# Side-chain swaps in a minibinder against a GrpB family protein

The target, a GrpB family protein from Fibrisoma montanum: MGNQINVELVAHNFRWNLLAKEEGSLLANVLGDQLITVHHIGSTAIPTIAAKPILDLIPVVRSLEEFDRYRTRMEGIGYQWRGEYGLVGRRYCTKADPATGRKLIHLHFYSIGSPEIDRHVAFRDYLLDRPDVAQAYLREKTRCQQLHANDSQSYSQCKSEWIKRVEAEALTHFDLK

The starting design, a 63-residue minibinder: SDEELIAKFKAGNAGELSSAEMQQLIEALEAARRGDTELWDKLTPEEQADVIEAHEYNQSSNF

Structure prediction before any mutation:
């Protein structure tokens, strides 16, 4: 009742890559030398599979403590500041489409050297290297969507074990810890 | 207390909670999955969605 959220998977939109690059450039203008790089991650970074239409980026910064000084600037370019959002060693920011109110972009800030960066990047790169694994992920997402079409919580829980297993495979594939 | 946690969450949004405080809300989600919805039902649908989002992003590359 109170947490029924429809699961929407859409065909890959090739504009997502362009939007990620544009947002990366905007972040570079705002953050200057604090910003090391920006990774486009998640299903929207994998052209061969359907995804929720929300861009996930990892901007890597030199220091999260110094990045905290940019909160007002981040809010000034349309982001909601979420803080750690339950994960020590991260800053989480979200931006919605001002016309529709739909969530557009999630930023997962980590400092250089965080193992969270490797985990997400390896998963993306593994699926890019292995079309068979990417298609298996699409099948798992589709299975979970069909079981939980209007319950985003159950949909994500349904996929969780598959993702955890393949993250471990990805880290092993790239000889990472 | 539960009331203090909920009041802080409502007043300051998730950005003002410590990771420990956010984890307490995640524990309420887990309790609700087991049938104990007492704390969970005090949250609005929007607040529940925020907690669900935090839990999922913290566990895996579930993007």
């Amino acid at each position: 009742m109170g947490n029924q959220i429809n699961v929407e998977l859409v065909a890959h939109n090739f504009r997502w890559n362009l939007l990620a690059k544009e947002e990366g450039s905007l972040l570079a203008n705002v953050l200057g030398d604090q910003l090391i790089t920006v990774h486009h991650i998640g299903s929207t970074a994998i052209p061969t599979i359907a995804a929720k239409p929300i861009l996930d980026l990892i901007p890597v910064v030199r220091s999260l403590e110094e990045f905290d000084r940019y909160r007002t600037r981040m809010e000034g370019i349309g982001y909601q500041w979420r803080g750690e959002y339950g994960l020590v060693g991260r800053r989480y920011c979200t931006k919605a489409d001002p016309a529709t109110g739909r969530k557009l972009i999630h930023l997962h800030f980590y400092s250089i050297g965080s193992p969270e960066i490797d985990r997400h990047v390896a998963f993306r790169d593994y699926l890019l290297d292995r079309p068979d694994v990417a298609q298996a992920y699409l099948r798992e997402k589709t299975r979970c969507q069909q079981l939980h079409a209007n319950d985003s919580q159950s949909y994500s829980q349904c996929k969780s074990e598959w993702i955890k297993r393949v993250e471990a495979e990805a880290l092993t594939h790239f000889d990472l810890k | 207390s539960d009331e203090e946690l909920i009041a802080k969450f409502k007043a300051g949004n998730a950005g003002e909670l410590s990771s420990a405080e956010m984890q307490q809300l995640i524990e309420a989600l887990e309790a609700a999955r087991r049938g104990d919805t007492e704390l969970w039902d005090k949250l609005t649908p929007e607040e529940q969605a925020d907690v669900i989002e935090a839990h999922e992003y913290n566990q895996s590359s579930n993007f």

At the outset, the binder's third helix lay along a site lined by the target's Arg82, Tyr85, Tyr92, Lys103 and His106. Its second helix met the target loop around Glu84 and Gly86, and its C-terminal tail reached target His120 and Glu167.

All structures here were computed, and each change in binding reflects a model's assessment of the interface rather than a measurement. Each candidate was built on, and compared with, the best design so far, called the reference.

## Candidate 1: Ser19 to Ile and Tyr57 to Asp

Carrying Ser19 to Ile and Tyr57 to Asp, the binder was predicted to bind less well than the reference. Ser19 had hydrogen-bonded to target Glu84, and Tyr57 had rested against target Tyr92, His106 and His108. No reliable pose emerged, so crowding at the loop and a charge among those rings both remained possible causes.

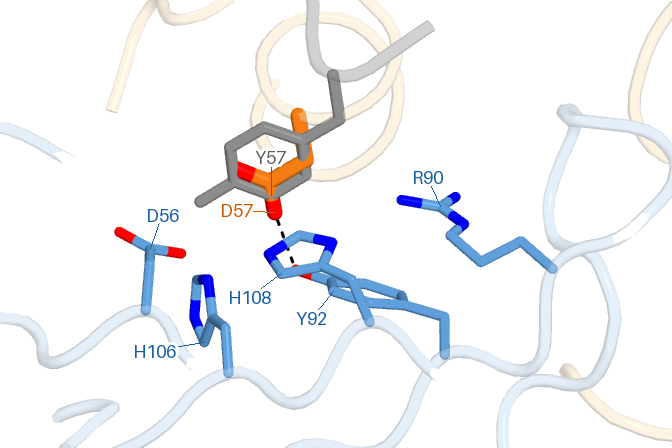
Tyr57 to Asp near target Tyr92, His106 and His108, with the old side chain gray, the new one orange and target residues blue. These views use one predicted model apiece and draw its polar contacts as dashes; the description keeps to bonds found in a majority of the models.

## Candidate 2: Glu53 to Lys

With Glu53 swapped to Lys, the design ended up a weaker predicted binder. The glutamate, on the third helix, had formed a salt bridge with target Lys103 and a hydrogen bond with His106. The model could not place this variant with confidence, plausibly because the charge reversal turned attraction into repulsion.

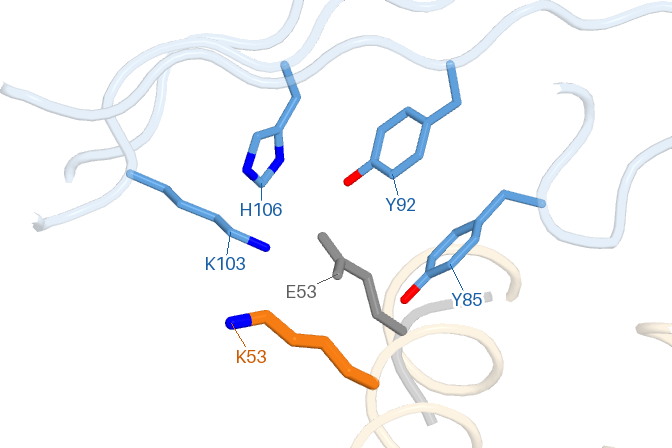
Glu53 to Lys, with target Tyr85, Tyr92, Lys103 and His106.

## Candidate 3: Glu56 to Leu and Phe63 to His

The computed effect of Glu56 to Leu with Phe63 to His was about neutral. Leu56 gave up a hydrogen bond to target Ser156 and leaned on Ser152. The terminal histidine left the phenylalanine's contacts with target Ile41, Asp56 and His108, settling by Phe123 and Ile163 and hydrogen-bonding to Glu167. Gains and losses may have cancelled, and neither swap was kept.

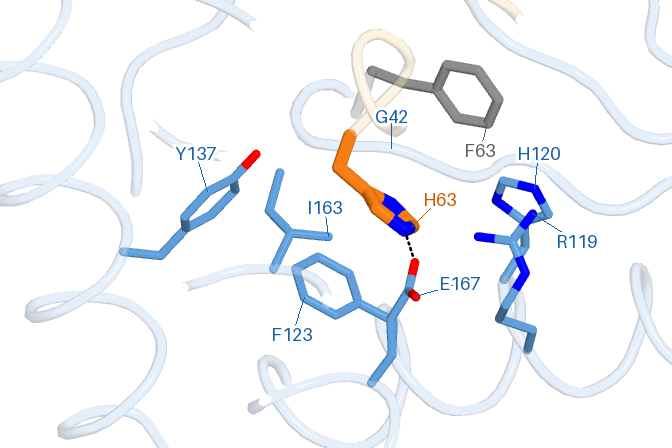
Phe63 to His, with target His120, Phe123, Tyr137, Ile163 and Glu167.

## Candidate 4: Ile52 to Glu and Glu56 to Asp

Under Ile52 to Glu and Glu56 to Asp, modelled binding was impaired. On the third helix, Ile52 had sat against target Asn3 and Gln153, while Glu56 reached Ser156. One swap replaced a hydrophobic contact with a charge and the other shortened a hydrogen-bonding arm; without a dependable pose, I could not tell which mattered.

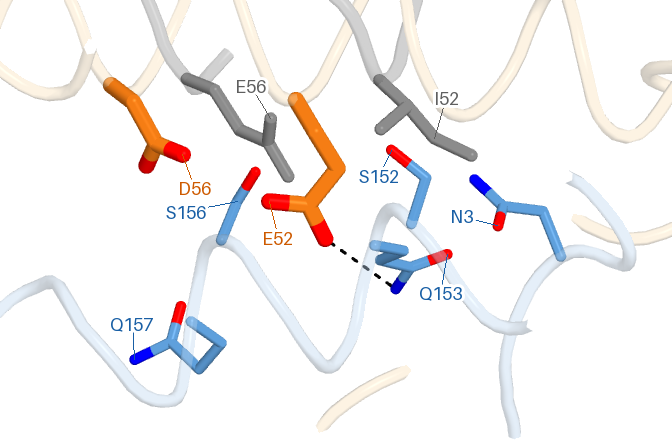
Ile52 to Glu and Glu56 to Asp, with target Asn3, Gln153 and Ser156.

## Candidate 5: Tyr57 to Val

The binder was modified by Tyr57 to Val, and its predicted affinity rose sharply. Valine kept the contact with target Tyr92 but gave up both histidines, while binder Ser19 gained hydrogen bonds to the target backbone at Leu87 and Val88. Perhaps the tyrosine had been too bulky for the helix to seat well. Aspartate in candidate 1 was also small, but lacked valine's nonpolar surface. This became the reference.

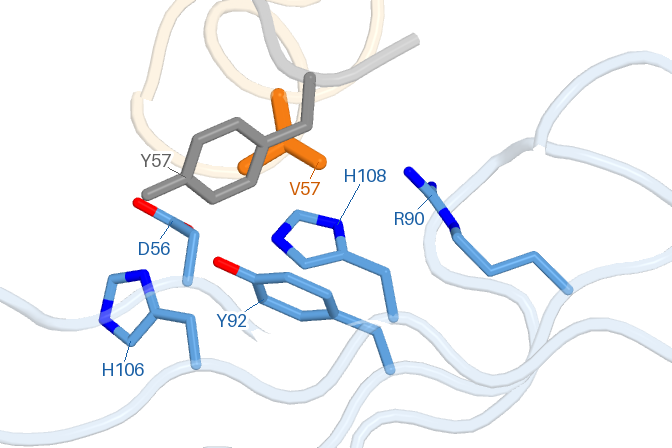
Tyr57 to Val, with target Arg90, Tyr92, His106 and His108.

## Candidate 6: Gln48 to Leu and Ser61 to Ala

Carrying Gln48 to Leu and Ser61 to Ala, the binder was much impaired in predicted binding. Gln48 had only grazed target Asn3, whereas Ser61, in the tail, had hydrogen-bonded to Glu167. Losing that hydroxyl was a plausible cause, but the swaps came together and gave no trustworthy pose.

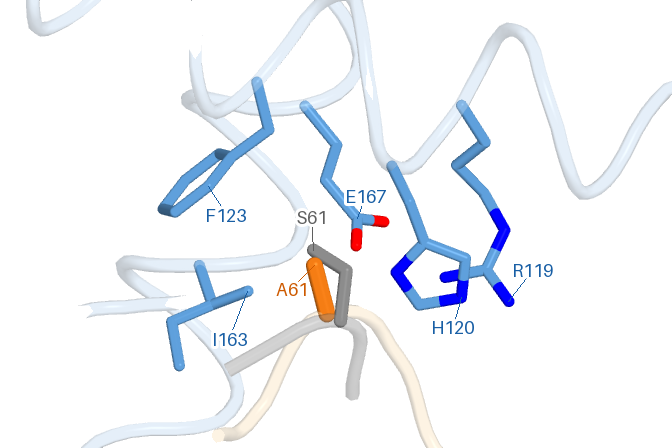
Ser61 to Ala, with target Arg119, His120 and Glu167.

## Candidate 7: Trp40 to Tyr

With Trp40 swapped to Tyr, the design was expected to bind much like the reference. This loop residue went from brushing target Asn3 to resting on Met1. Either aromatic ring seemed acceptable at the rim of the site, and tryptophan stayed.

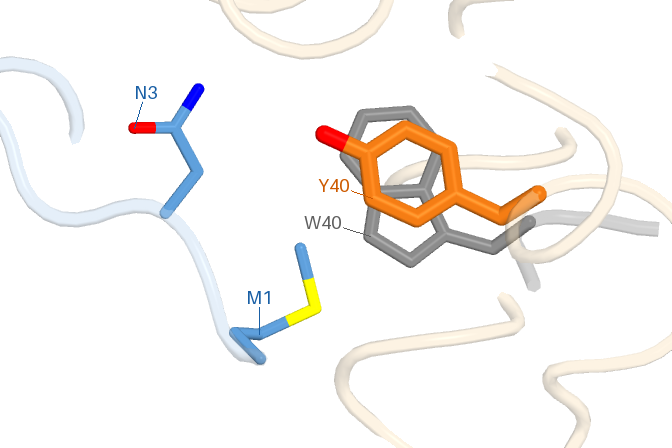
Trp40 to Tyr, with target Met1 and Asn3.

## Candidate 8: Ala54 to Glu and Ser60 to Asn

The predicted effect of Ala54 to Glu with Ser60 to Asn was strongly unfavorable. Both lay on the third helix, Ala54 against target Tyr85 and Ser60 only loosely near Ser156 and Glu167. The model found no convincing pose. I suspected that a long, charged side chain could not fit against the tyrosine, though Asn60 may have contributed.

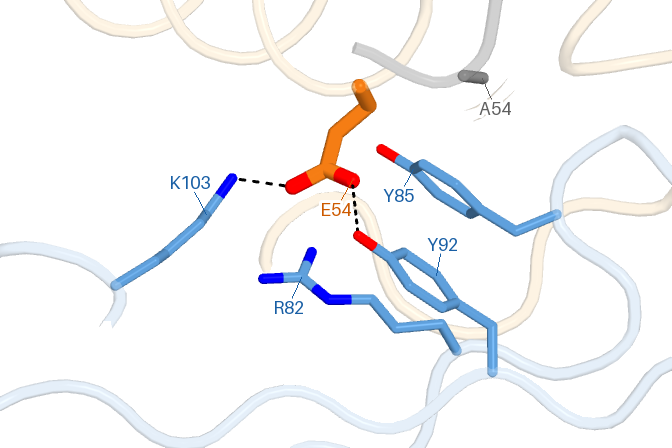
Ala54 to Glu, with target Arg82, Tyr85, Tyr92 and Lys103.

## Candidate 9: Ser19 to Lys

Under Ser19 to Lys, computed binding was severely impaired. Serine had nestled into the target loop, hydrogen-bonding to Glu84 and the backbone of Leu87 and Val88. Lysine only touched Val88, and binder Asp50 lost its hold on target Tyr85. Even with a glutamate nearby, the position apparently had no room for a long basic side chain.

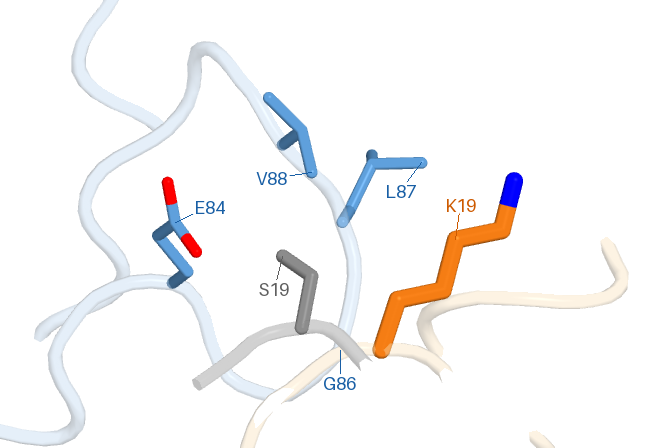
Ser19 to Lys, with target Glu84, Gly86, Leu87 and Val88.

## Candidate 10: Pro45 to Ile and Gln48 to Arg

The binder took Pro45 to Ile and Gln48 to Arg, and its predicted affinity held about steady. Early in the third helix, position 45 went from no lasting contact to skimming target Gly2, and Arg48 met Asn3 more fully than glutamine had. These peripheral contacts seemed to add little, and neither swap was retained.

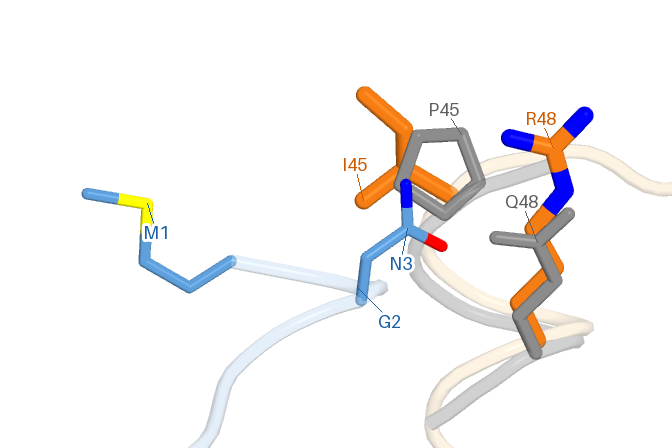
Pro45 to Ile and Gln48 to Arg, with target Met1, Gly2 and Asn3.

## Candidate 11: Phe63 to Arg

Carrying Phe63 to Arg, the binder improved on the reference in predicted binding. Arginine left the phenylalanine's place by target Ile41, Asp56 and His108, lay along Phe123 and Ile163, and formed a salt bridge with Glu167. Binder Asn62 picked up a hydrogen bond to target Asp56. Histidine had made a similar move in candidate 3, so the full positive charge may have made the difference. This became the reference.

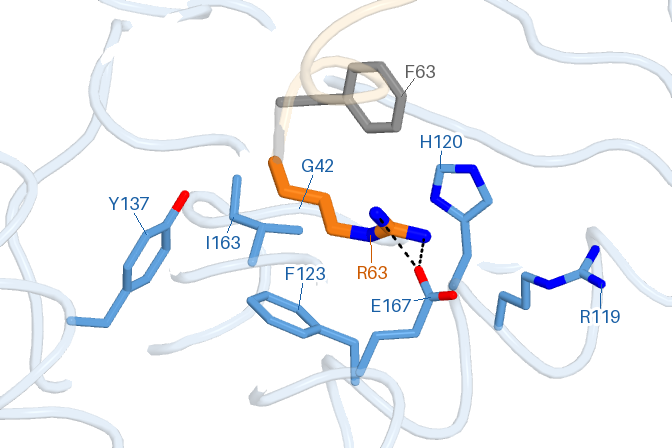
Phe63 to Arg, with target Phe123, Tyr137, Ile163 and Glu167.

## Candidate 12: Ser19 to Ala and Ser61 to Asp

With Ser19 swapped to Ala and Ser61 to Asp, the design ended up a stronger predicted binder. Ala19 lost the hydroxyl's hydrogen bonds but kept its backbone bond to target Glu84 and its close fit in the loop. Ser61 had by now little contact; aspartate formed a salt bridge with target Arg119, despite sitting near the like-charged Glu167. Neither swap could be credited alone, and both entered the reference.

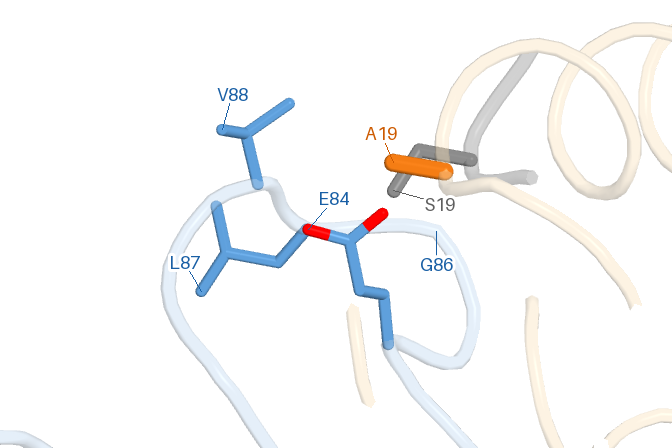
Ser19 to Ala, with target Glu84, Gly86, Leu87 and Val88.

## Candidate 13: Ile52 to Leu

The modelled effect of Ile52 to Leu was roughly neutral. Leucine met target Asn3 and Gln153 just as isoleucine had, and new contacts from binder Leu29, Ala32 and Arg33 to target Met1 brought no evident benefit. Either aliphatic shape appeared to serve, and isoleucine stayed.

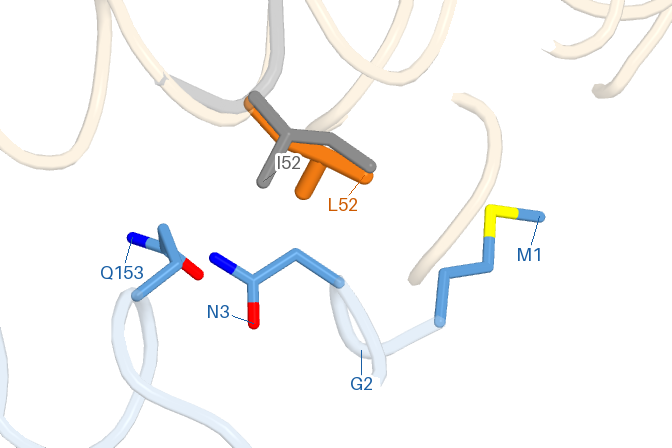
Ile52 to Leu, with target Met1, Asn3 and Gln153.

## Candidate 14: Glu53 to Asp and Gln59 to Glu

Under Glu53 to Asp and Gln59 to Glu, predicted binding was impaired. Glu53 had bridged to both target Arg82 and Lys103; the shorter aspartate kept Lys103 and hydrogen-bonded to Tyr85, but lost Arg82. Glu59 stayed against target Gln157 and added a hydrogen bond to Ser160. The shortened reach at 53 seemed the likelier cause, though it was not tested alone.

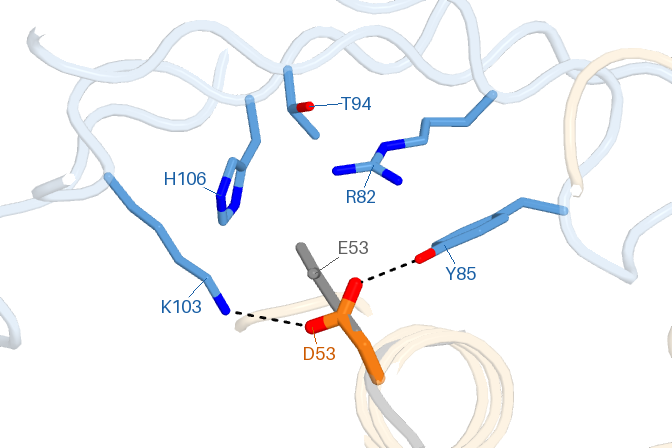
Glu53 to Asp, with target Arg82, Tyr85 and Lys103.

## Candidate 15: Ser18 to Phe and Arg63 to Gln

The binder took Ser18 to Phe and Arg63 to Gln, and its computed affinity fell steeply. Loop position 18 had only marginal contact with target Glu84 before and after. Gln63 stayed by target Phe123 but lost Ile163, Tyr137 and the Glu167 salt bridge. That fitted a preference for positive charge here, although Phe18 may have shared the cost.

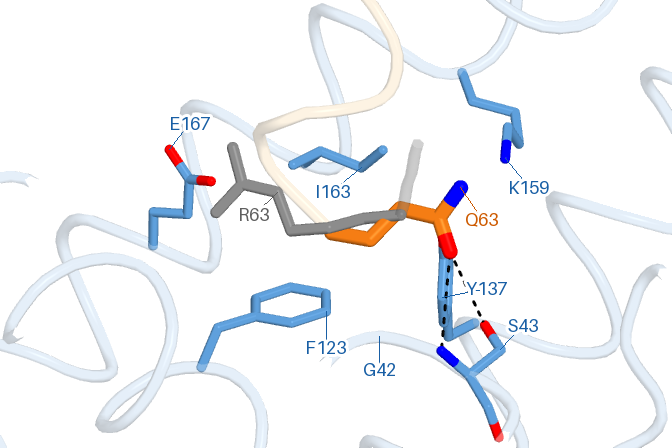
Arg63 to Gln, with target Ser43, Phe123, Ile163 and Glu167.

## Candidate 16: Ser18 to Ala

Carrying Ser18 to Ala, the binder was predicted to be weaker than the reference. Both side chains merely grazed target Glu84, so direct contacts did not explain it, though binder Ala14 lost target Arg82 and Val57 lost Tyr85. Serine often caps the start of a helix, and both replacements here may have unsettled the second helix.

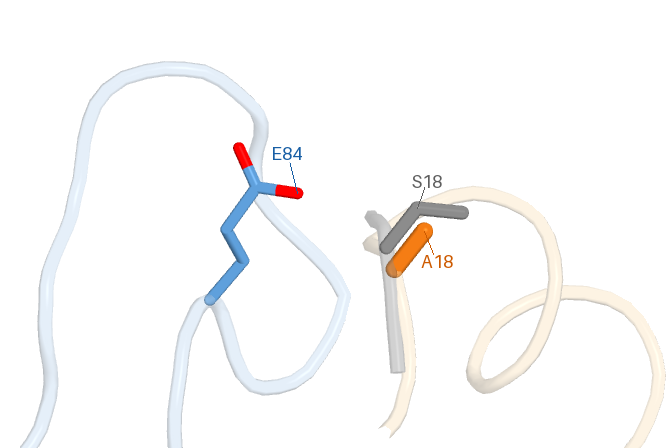
Ser18 to Ala, with target Glu84.

## Candidate 17: Asn13 to Phe

With Asn13 swapped to Phe, the design ended up a far weaker predicted binder. Asparagine had scarcely met target Trp81, and phenylalanine found no lasting partner. Neighboring binder Ala14 lost both target Arg82 and Tyr85, suggesting that the asparagine had helped shape this binder loop.

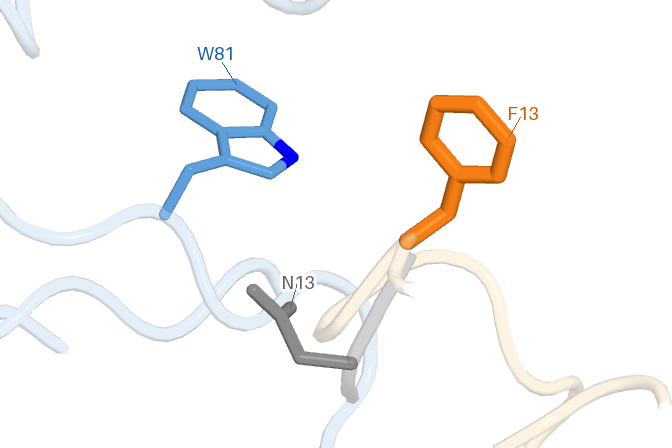
Asn13 to Phe, with target Trp81.

## What this target wants from a binder

The best design was candidate 12, carrying Ser19 to Ala, Tyr57 to Val, Ser61 to Asp and Phe63 to Arg. It had a confidently modelled interface and was predicted to bind far better than the start.

Its sequence: SDEELIAKFKAGNAGELSAAEMQQLIEALEAARRGDTELWDKLTPEEQADVIEAHEVNQSDNR

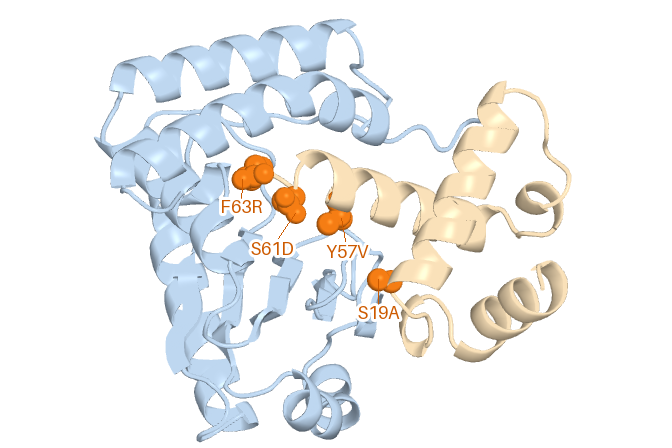
The final complex, with the target pale blue, the binder pale orange and side chains that differ from the start as orange spheres.

The predictions favored compact side chains at close contacts: valine at binder position 57 against target Tyr85 and Tyr92, alanine or serine at 19 in the target loop around Gly86, and probably alanine at 54. They also favored complementary charges, with Asp50 and Glu53 facing target Arg82, Glu53 also reaching Lys103, and Arg63 pairing with Glu167. Asp61 met target Arg119, though its benefit was never separated from that of Ala19.

Position 52 accepted either isoleucine or leucine, and extra contacts with the target's N-terminus gained little. The predictions argued against bulk at 19, a large ring at 57, a positive charge at 53 and, less certainly, a shorter acid at 53 or glutamine at 63. They also favored keeping binder Asn13 and Ser18, which hardly touched the target but may have held their neighbors in place.